# Substitutions in a nanobody against a metal-dependent transcriptional regulator

The target, a metal-dependent transcriptional regulator from the Terrabacteria group: MSKKIYESGEMYLETILRLKETQETVRFVDIVKETKKAKSTVSQALTELKTKSFLKEGPNGELLLTKKGRKVAEDIYEKHCILTEFFIKLGVDPRIAEEDSCKFEHDISEETFQAIKKALEKGEPL

The starting binder, a 114-residue nanobody: QVQLVESGGGLVQAEGSLRLSCLVSGDYSLLSPLGWYRQAPGKQREFVARIITESMISYADSVRGRFTISKDNSKKTLYLQMGSLQPEDTAVYYCRLFDRKTYWGQGTQVTVSS

Predicted complex (target, then binder):
Amino acid sequence: MSKKIYESGEMYLETILRLKETQETVRFVDIVKETKKAKSTVSQALTELKTKSFLKEGPNGELLLTKKGRKVAEDIYEKHCILTEFFIKLGVDPRIAEEDSCKFEHDISEETFQAIKKALEKGEPL
Amino acid sequence: QVQLVESGGGLVQAEGSLRLSCLVSGDYSLLSPLGWYRQAPGKQREFVARIITESMISYADSVRGRFTISKDNSKKTLYLQMGSLQPEDTAVYYCRLFDRKTYWGQGTQVTVSS
């Protein structure tokens, strides 16, 4: 299974989630601008997400996360936030911590993630 | 520049309720994790609750079922509804934002008398 393909889909869903918090509507052009990917690359990725029922298109081309898509986007974003905080608490520079979180958030097992989350909630890393 | 200001603390009898508020001002992402921590005298600051979105909420085991975290993005305000309060909940409660770094409020005192 290609990590690159899976990460791309999750990246687009997370991007839609983030843009919706600051915009009333999110359209194809907004995704191209935000991701800085070629239009053909974005179009192909969004079509795949629609085919797999992570995304749907409303009237006038509005991009809407399905319940399935929103779950994925929110799960990835939570991992990003928790891993970044964890790395900073370990003494990692905040910029590097965020970069490394981007590398891990798509591949970390749920068991490992939940263990990290619990460690943060205890206020002291193990 | 981000600032967090807590309010709503006070003295309450055991089994009582309080609602804490935290006004978050400045430039930050509305998806950034917001949370409540508390510190009792002589103890370490401990996690109470965190919200990222309305579907992504976490609680410390000691408060689960008694406390409810929520937020109103239009008012840039974080809330903690505290119910069934016990003397052990006595602490200074801090609002926290993580937006590339940690921001803390100055805290609000909650005192639960028996």

The site is largely helical and rich in glutamate. The binder's CDR1 loop sits by target L17, R18, E21, Y77 and C81. CDR2 faces target E74 to I82 and reaches K117 and E121, while CDR3 meets target T84, E85 and I88. Numbering runs sequentially along each chain, without an antibody scheme.

All structures and binding effects here are computed, not measured. Each design is made from, and compared with, the best so far, called the template.

## L31->I + M56->E

Q: Binder L31 lies against target L17, R18, E21 and Y77, and binder M56 against target E74 and E78. Is L31->I + M56->E an upgrade?

A: No, it is predicted to be a sideways move. I31 loses target E21 and a backbone hydrogen bond to Y77. E56 forms a salt bridge with target K71 but sits near acidic D75 and E78, so gains and losses may cancel.

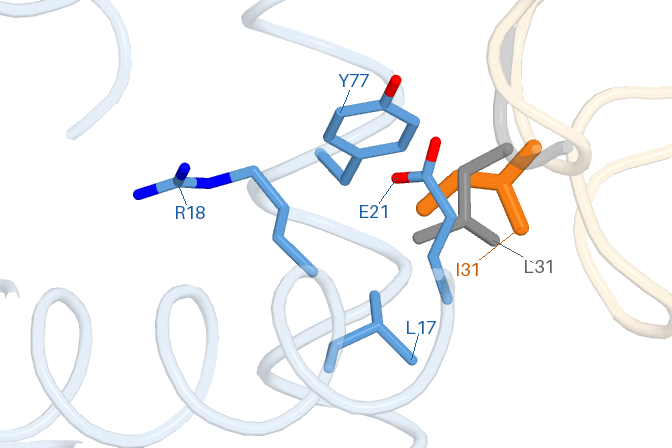
L31->I, with the old side chain gray, the new one orange, and target L17, R18, E21 and Y77 blue. Throughout, dashed lines are the polar contacts of just the one model drawn; the text follows the consensus of the predictions, so the two can differ.

## S55->Y

Q: Binder S55, in CDR2, hydrogen-bonds to target E74. How would you characterise binding after S55->Y?

A: Greatly impaired, the prediction says. The binder cannot be placed reliably; perhaps the ring is too bulky for serine's spot.

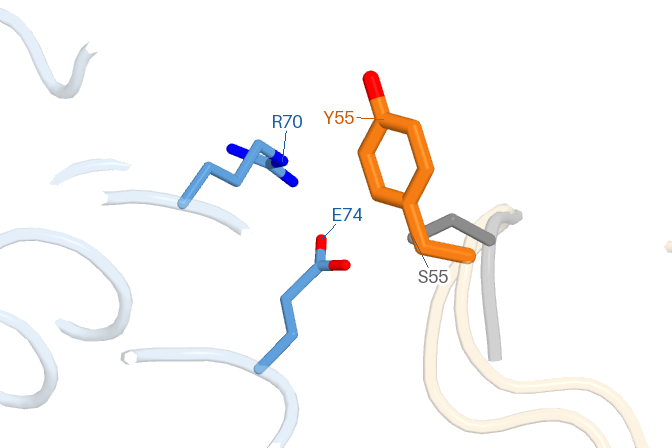
S55->Y laid onto the template's pose, with target R70 and E74.

## S58->E

Q: Binder S58, in CDR2, hydrogen-bonds to target K117. Does S58->E strengthen the hold?

A: No, predicted binding gets weaker. E58 makes a salt bridge with target K117 but also presses against E121, where repulsion may outweigh the gain.

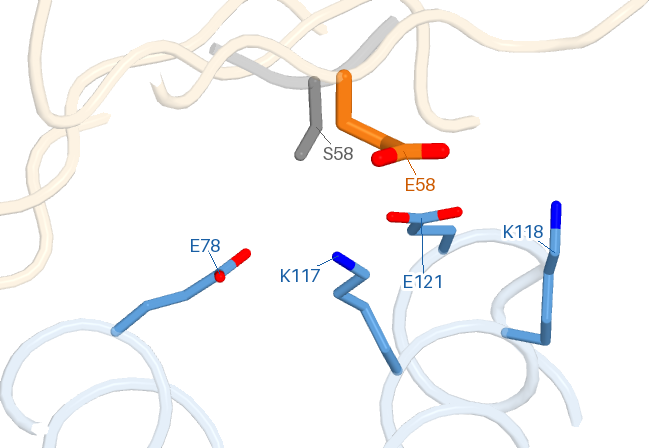
S58->E with target E78, K117, K118 and E121.

## F98->L

Q: Binder F98, in CDR3, covers target T84, E85 and I88. True or false: F98->L would outperform the template.

A: False, it is expected to underperform, despite new contacts elsewhere with target E21 and P125. L98 reaches only target E85, suggesting that leucine is too small to span this patch.

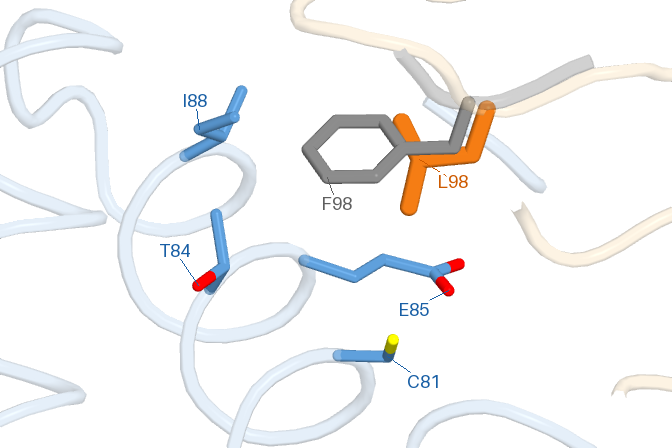
F98->L with target C81, T84, E85 and I88.

## P33->V + R100->G

Q: Binder P33 (CDR1) rests on target C81, and binder R100 (CDR3) grazes target I88 and P94. Would P33->V + R100->G bind better or worse?

A: Better, as modelled, and this becomes the template. Both positions keep their contacts, while binder L30 gains a backbone hydrogen bond to target E21, and framework Y37 and R45 meet target P125. Those gains also appear with F98->L, so they alone do not explain the result, and neither substitution can be credited separately.

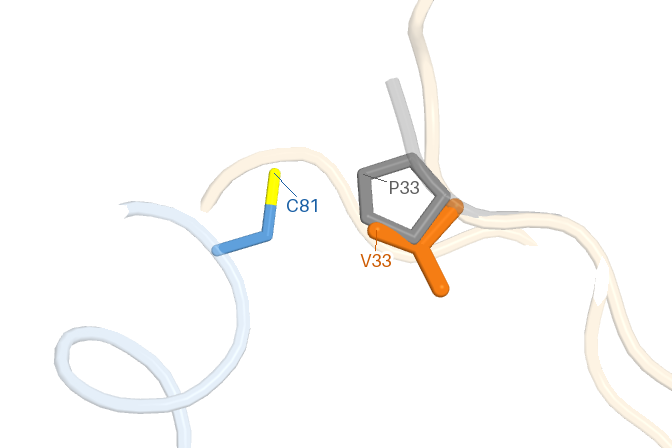
P33->V with target C81.

## S29->G

Q: Binder S29, in CDR1, only brushes target E21. What would you expect S29->G to do to binding, if anything?

A: Weaken it greatly, according to the prediction, which finds no dependable arrangement. So slight a contact does not explain this; glycine may loosen the loop.

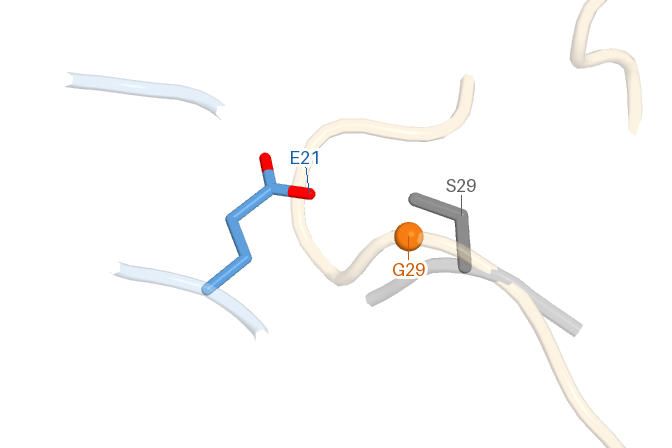
S29->G with target E21.

## S55->P

Q: Binder S55 offers its hydrogen bond to target E74. Is S55->P an upgrade?

A: No, it is a predicted downgrade. Proline hardly reaches target E74 and cannot donate a hydrogen bond, which is the likely cost. Binder R64 also comes near the like-charged target K118.

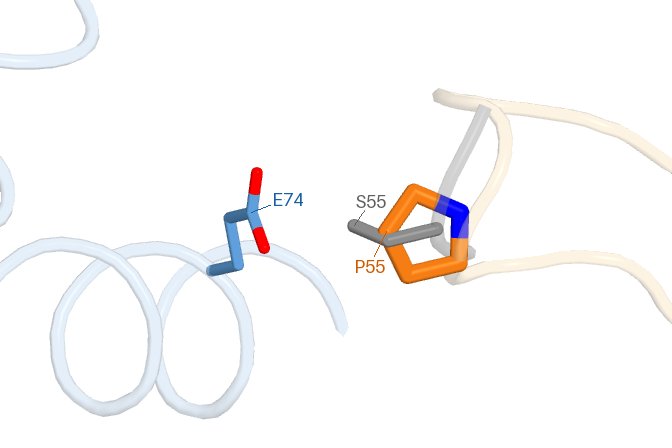
S55->P with target E74.

## I52->W + F98->W

Q: Binder I52 (CDR2) sits against target Y77, E78 and C81, and binder F98 against target T84, E85, I88 and L126. How would you characterise I52->W + F98->W?

A: Modelled binding is severely impaired, with no trustworthy placement. Tryptophan may overfill either position, but the pair does not reveal which.

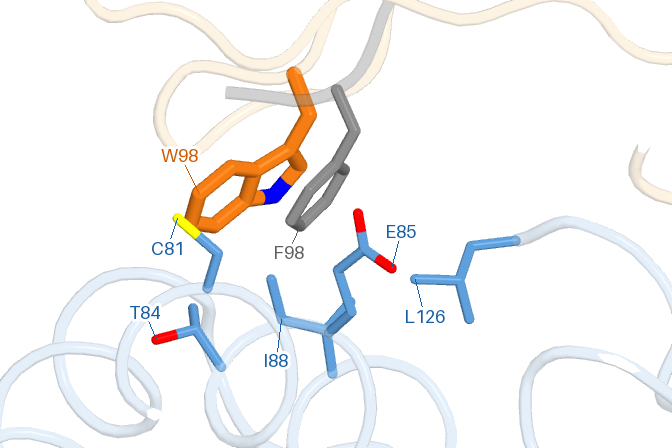
F98->W with target C81, T84, E85, I88 and L126.

## I52->H

Q: Binder I52 lays a nonpolar side chain on target Y77, E78 and C81. Does I52->H strengthen the hold?

A: No, predicted binding gets far weaker, and the binder's position is uncertain. A flat, polar ring probably fits poorly where branched isoleucine sits.

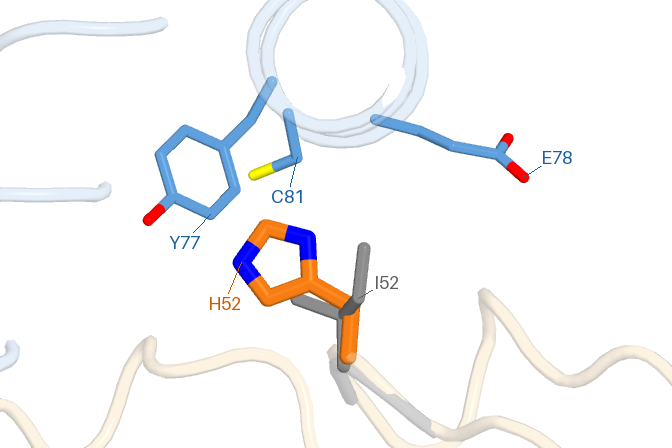
I52->H laid onto the template's pose, with target Y77, E78 and C81.

## T102->V

Q: Binder T102, in CDR3, skims target L126. True or false: T102->V would outperform the template.

A: True, it is predicted to, and it becomes the template. V102 settles against target L126. Replacing a hydroxyl with a methyl keeps the shape and plausibly gives leucine a better hydrophobic partner.

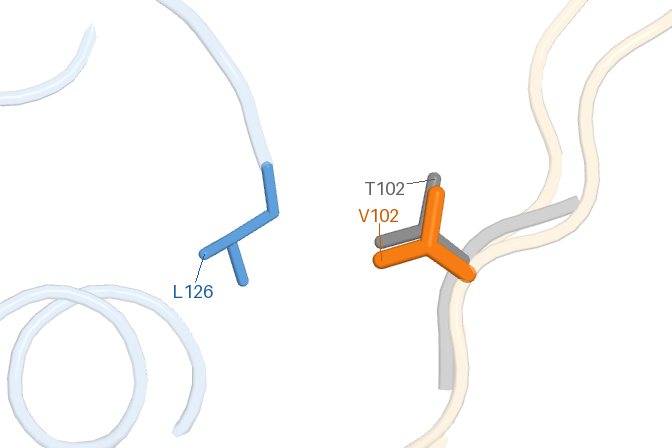
T102->V with target L126.

## T53->N + M56->F

Q: In CDR2, binder T53 lightly touches target E74, and binder M56 lies along target E74 and E78. Would T53->N + M56->F bind better or worse?

A: Far worse, as computed. N53 hydrogen-bonds to target E74 and F56 adds target D75, while binder Q44 loses target E124. These contacts do not readily explain the drop, though an aromatic ring may suit this acidic patch poorly.

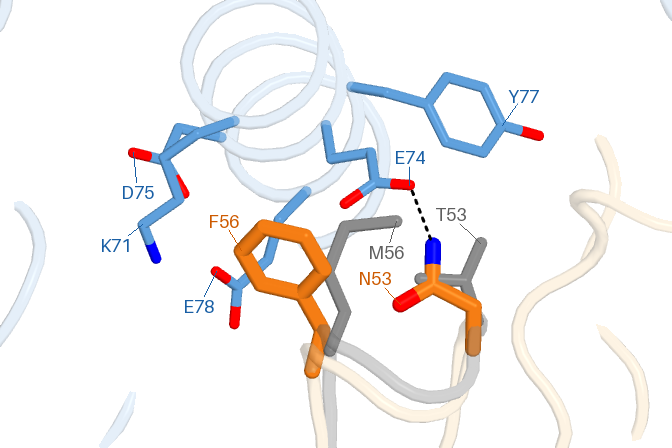
T53->N + M56->F with target K71, E74, D75, Y77 and E78.

## G100->K

Q: Binder G100 has only glancing contact with target I88 and P94. What would you expect from G100->K?

A: Weaker binding is predicted, even though K100 forms a salt bridge with target E98 and binder L30 leans on target E21. The contacts do not account for this; the loop may prefer glycine's backbone freedom.

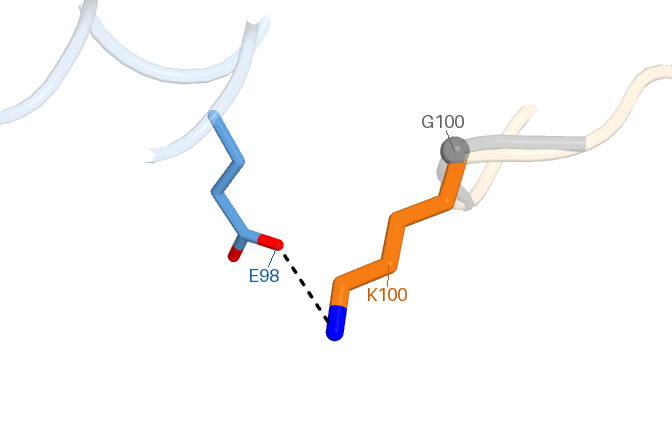
G100->K with target E98.

## R50->E + S58->D

Q: Binder R50 (CDR2) touches target I82 and forms a salt bridge with E121, close to K117, the target partner of binder S58. Is R50->E + S58->D an upgrade?

A: No, it is a large predicted downgrade, and no convincing complex emerges. The pair removes a positive partner for target E121 and probably brings repelling acids near it.

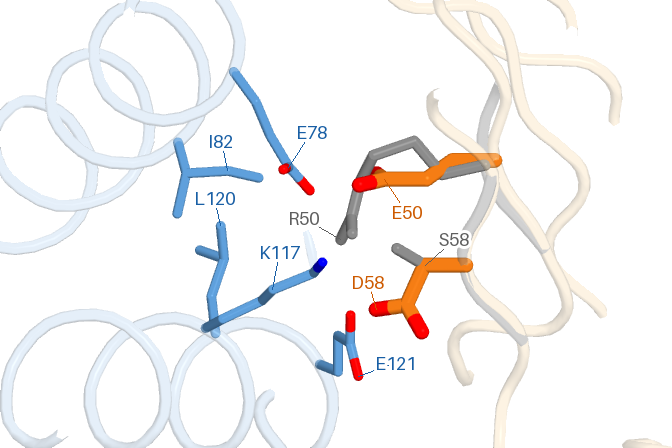
R50->E + S58->D laid onto the template's pose, with target E78, I82, K117, L120 and E121.

## T53->S

Q: Binder T53 sits at the fringe of target E74. How would you characterise T53->S?

A: Predicted binding is essentially unchanged, so the template stays. Serine touches target E74 just as lightly, suggesting that threonine's methyl adds little here.

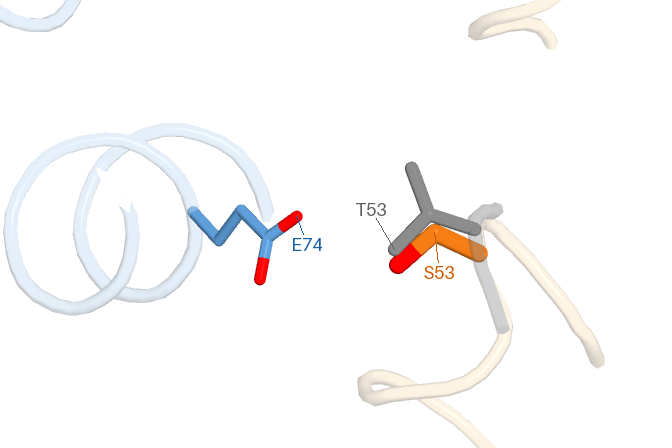
T53->S with target E74.

## L31->T

Q: Binder L31 nestles among target L17, R18, E21 and Y77, with a backbone hydrogen bond to Y77. Does L31->T strengthen the hold?

A: No, modelled binding gets much weaker, with no well-defined placement. Shorter, more polar threonine probably cannot replace leucine's packing.

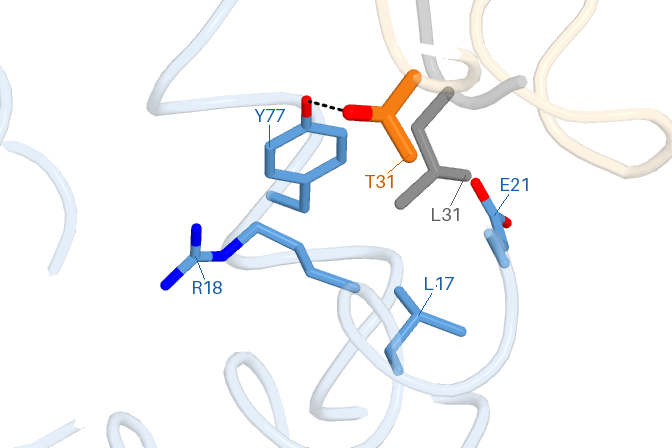
L31->T with target L17, R18, E21 and Y77.

## M56->K

Q: Binder M56 runs alongside target E74 and E78. Would M56->K bind better or worse?

A: Better, by prediction, and it becomes the template. K56 keeps those contacts and forms salt bridges with target D75 and E78, while binder T53 closes on target E74. Lysine seems to combine methionine's reach with a complementary charge.

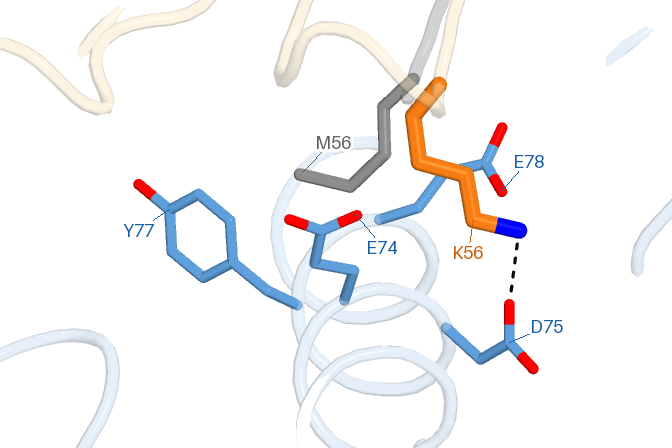
M56->K with target E74, D75, Y77 and E78.

## I52->V + S55->A

Q: Binder I52 contacts target Y77, E78 and C81, and binder S55 hydrogen-bonds to target E74. True or false: I52->V + S55->A would outperform the template.

A: False, it is expected to fall far short. V52 loses target C81, binder positions 53 and 55 lose their hydrogen bonds to target E74, and binder K56 nears the like-charged target K71. Both trimmed side chains may contribute.

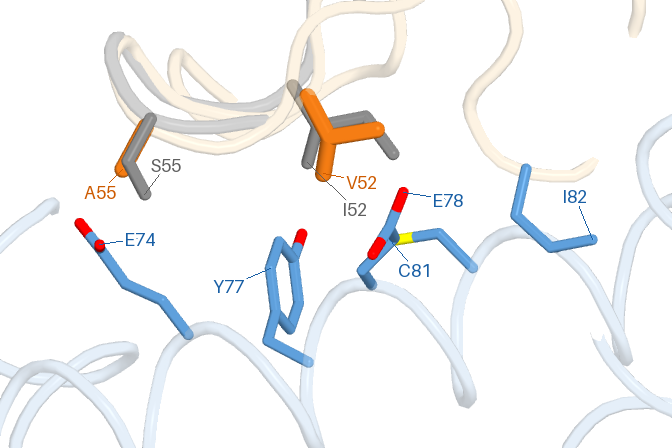
I52->V + S55->A with target E74, Y77, E78, C81 and I82.

## L31->D

Q: Binder L31 touches target L17, R18, E21 and Y77. What would you expect L31->D to do?

A: Weaken binding, the prediction says. D31 keeps the backbone hydrogen bond to target Y77 and gains a salt bridge with R18, but loses L17. The bridge may partly offset lost hydrophobic packing, which would fit a milder drop than with threonine.

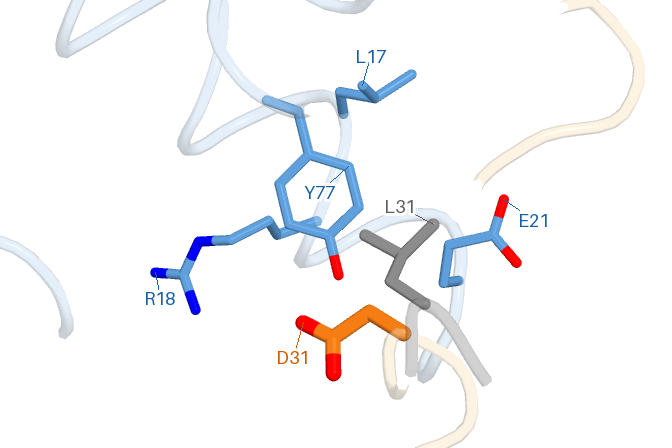
L31->D with target L17, R18, E21 and Y77.

## P33->V + M56->K + R100->G + T102->V

The best design carries these four substitutions and is predicted to bind far better than the start, with a confidently modelled interface.

Its sequence: QVQLVESGGGLVQAEGSLRLSCLVSGDYSLLSVLGWYRQAPGKQREFVARIITESKISYADSVRGRFTISKDNSKKTLYLQMGSLQPEDTAVYYCRLFDGKVYWGQGTQVTVSS

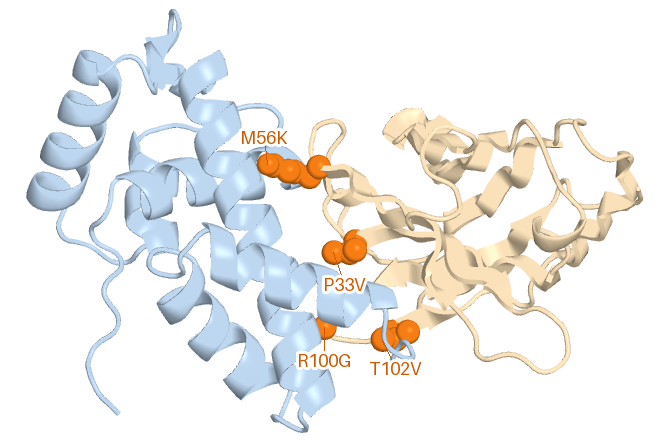
The whole final complex, target pale blue and binder pale orange, with side chains that differ from the start as orange spheres.

## What this target wants

The predictions favor well-fitted hydrophobic side chains: binder L31 on target L17 and Y77, I52 on target Y77 and C81, F98 across target T84, E85 and I88, and V102 on target L126. Binder V33 and G100 are favored as a pair, and framework Y37, R45 and W104 gather around target P125.

For the target's acids, they favor positive charges and hydrogen-bond donors: binder K56 for target D75 and E78, R50 for target E121, R96 for target E85, and T53 and S55 for target E74. Neutral binder S58 serves target K117.

In the binder, they argue against acids near target E121, polar replacements for L31 or I52, resizing I52 or F98, removing serine at 29 or 55, and lysine at 100. A new salt bridge alone does not ensure better predicted binding.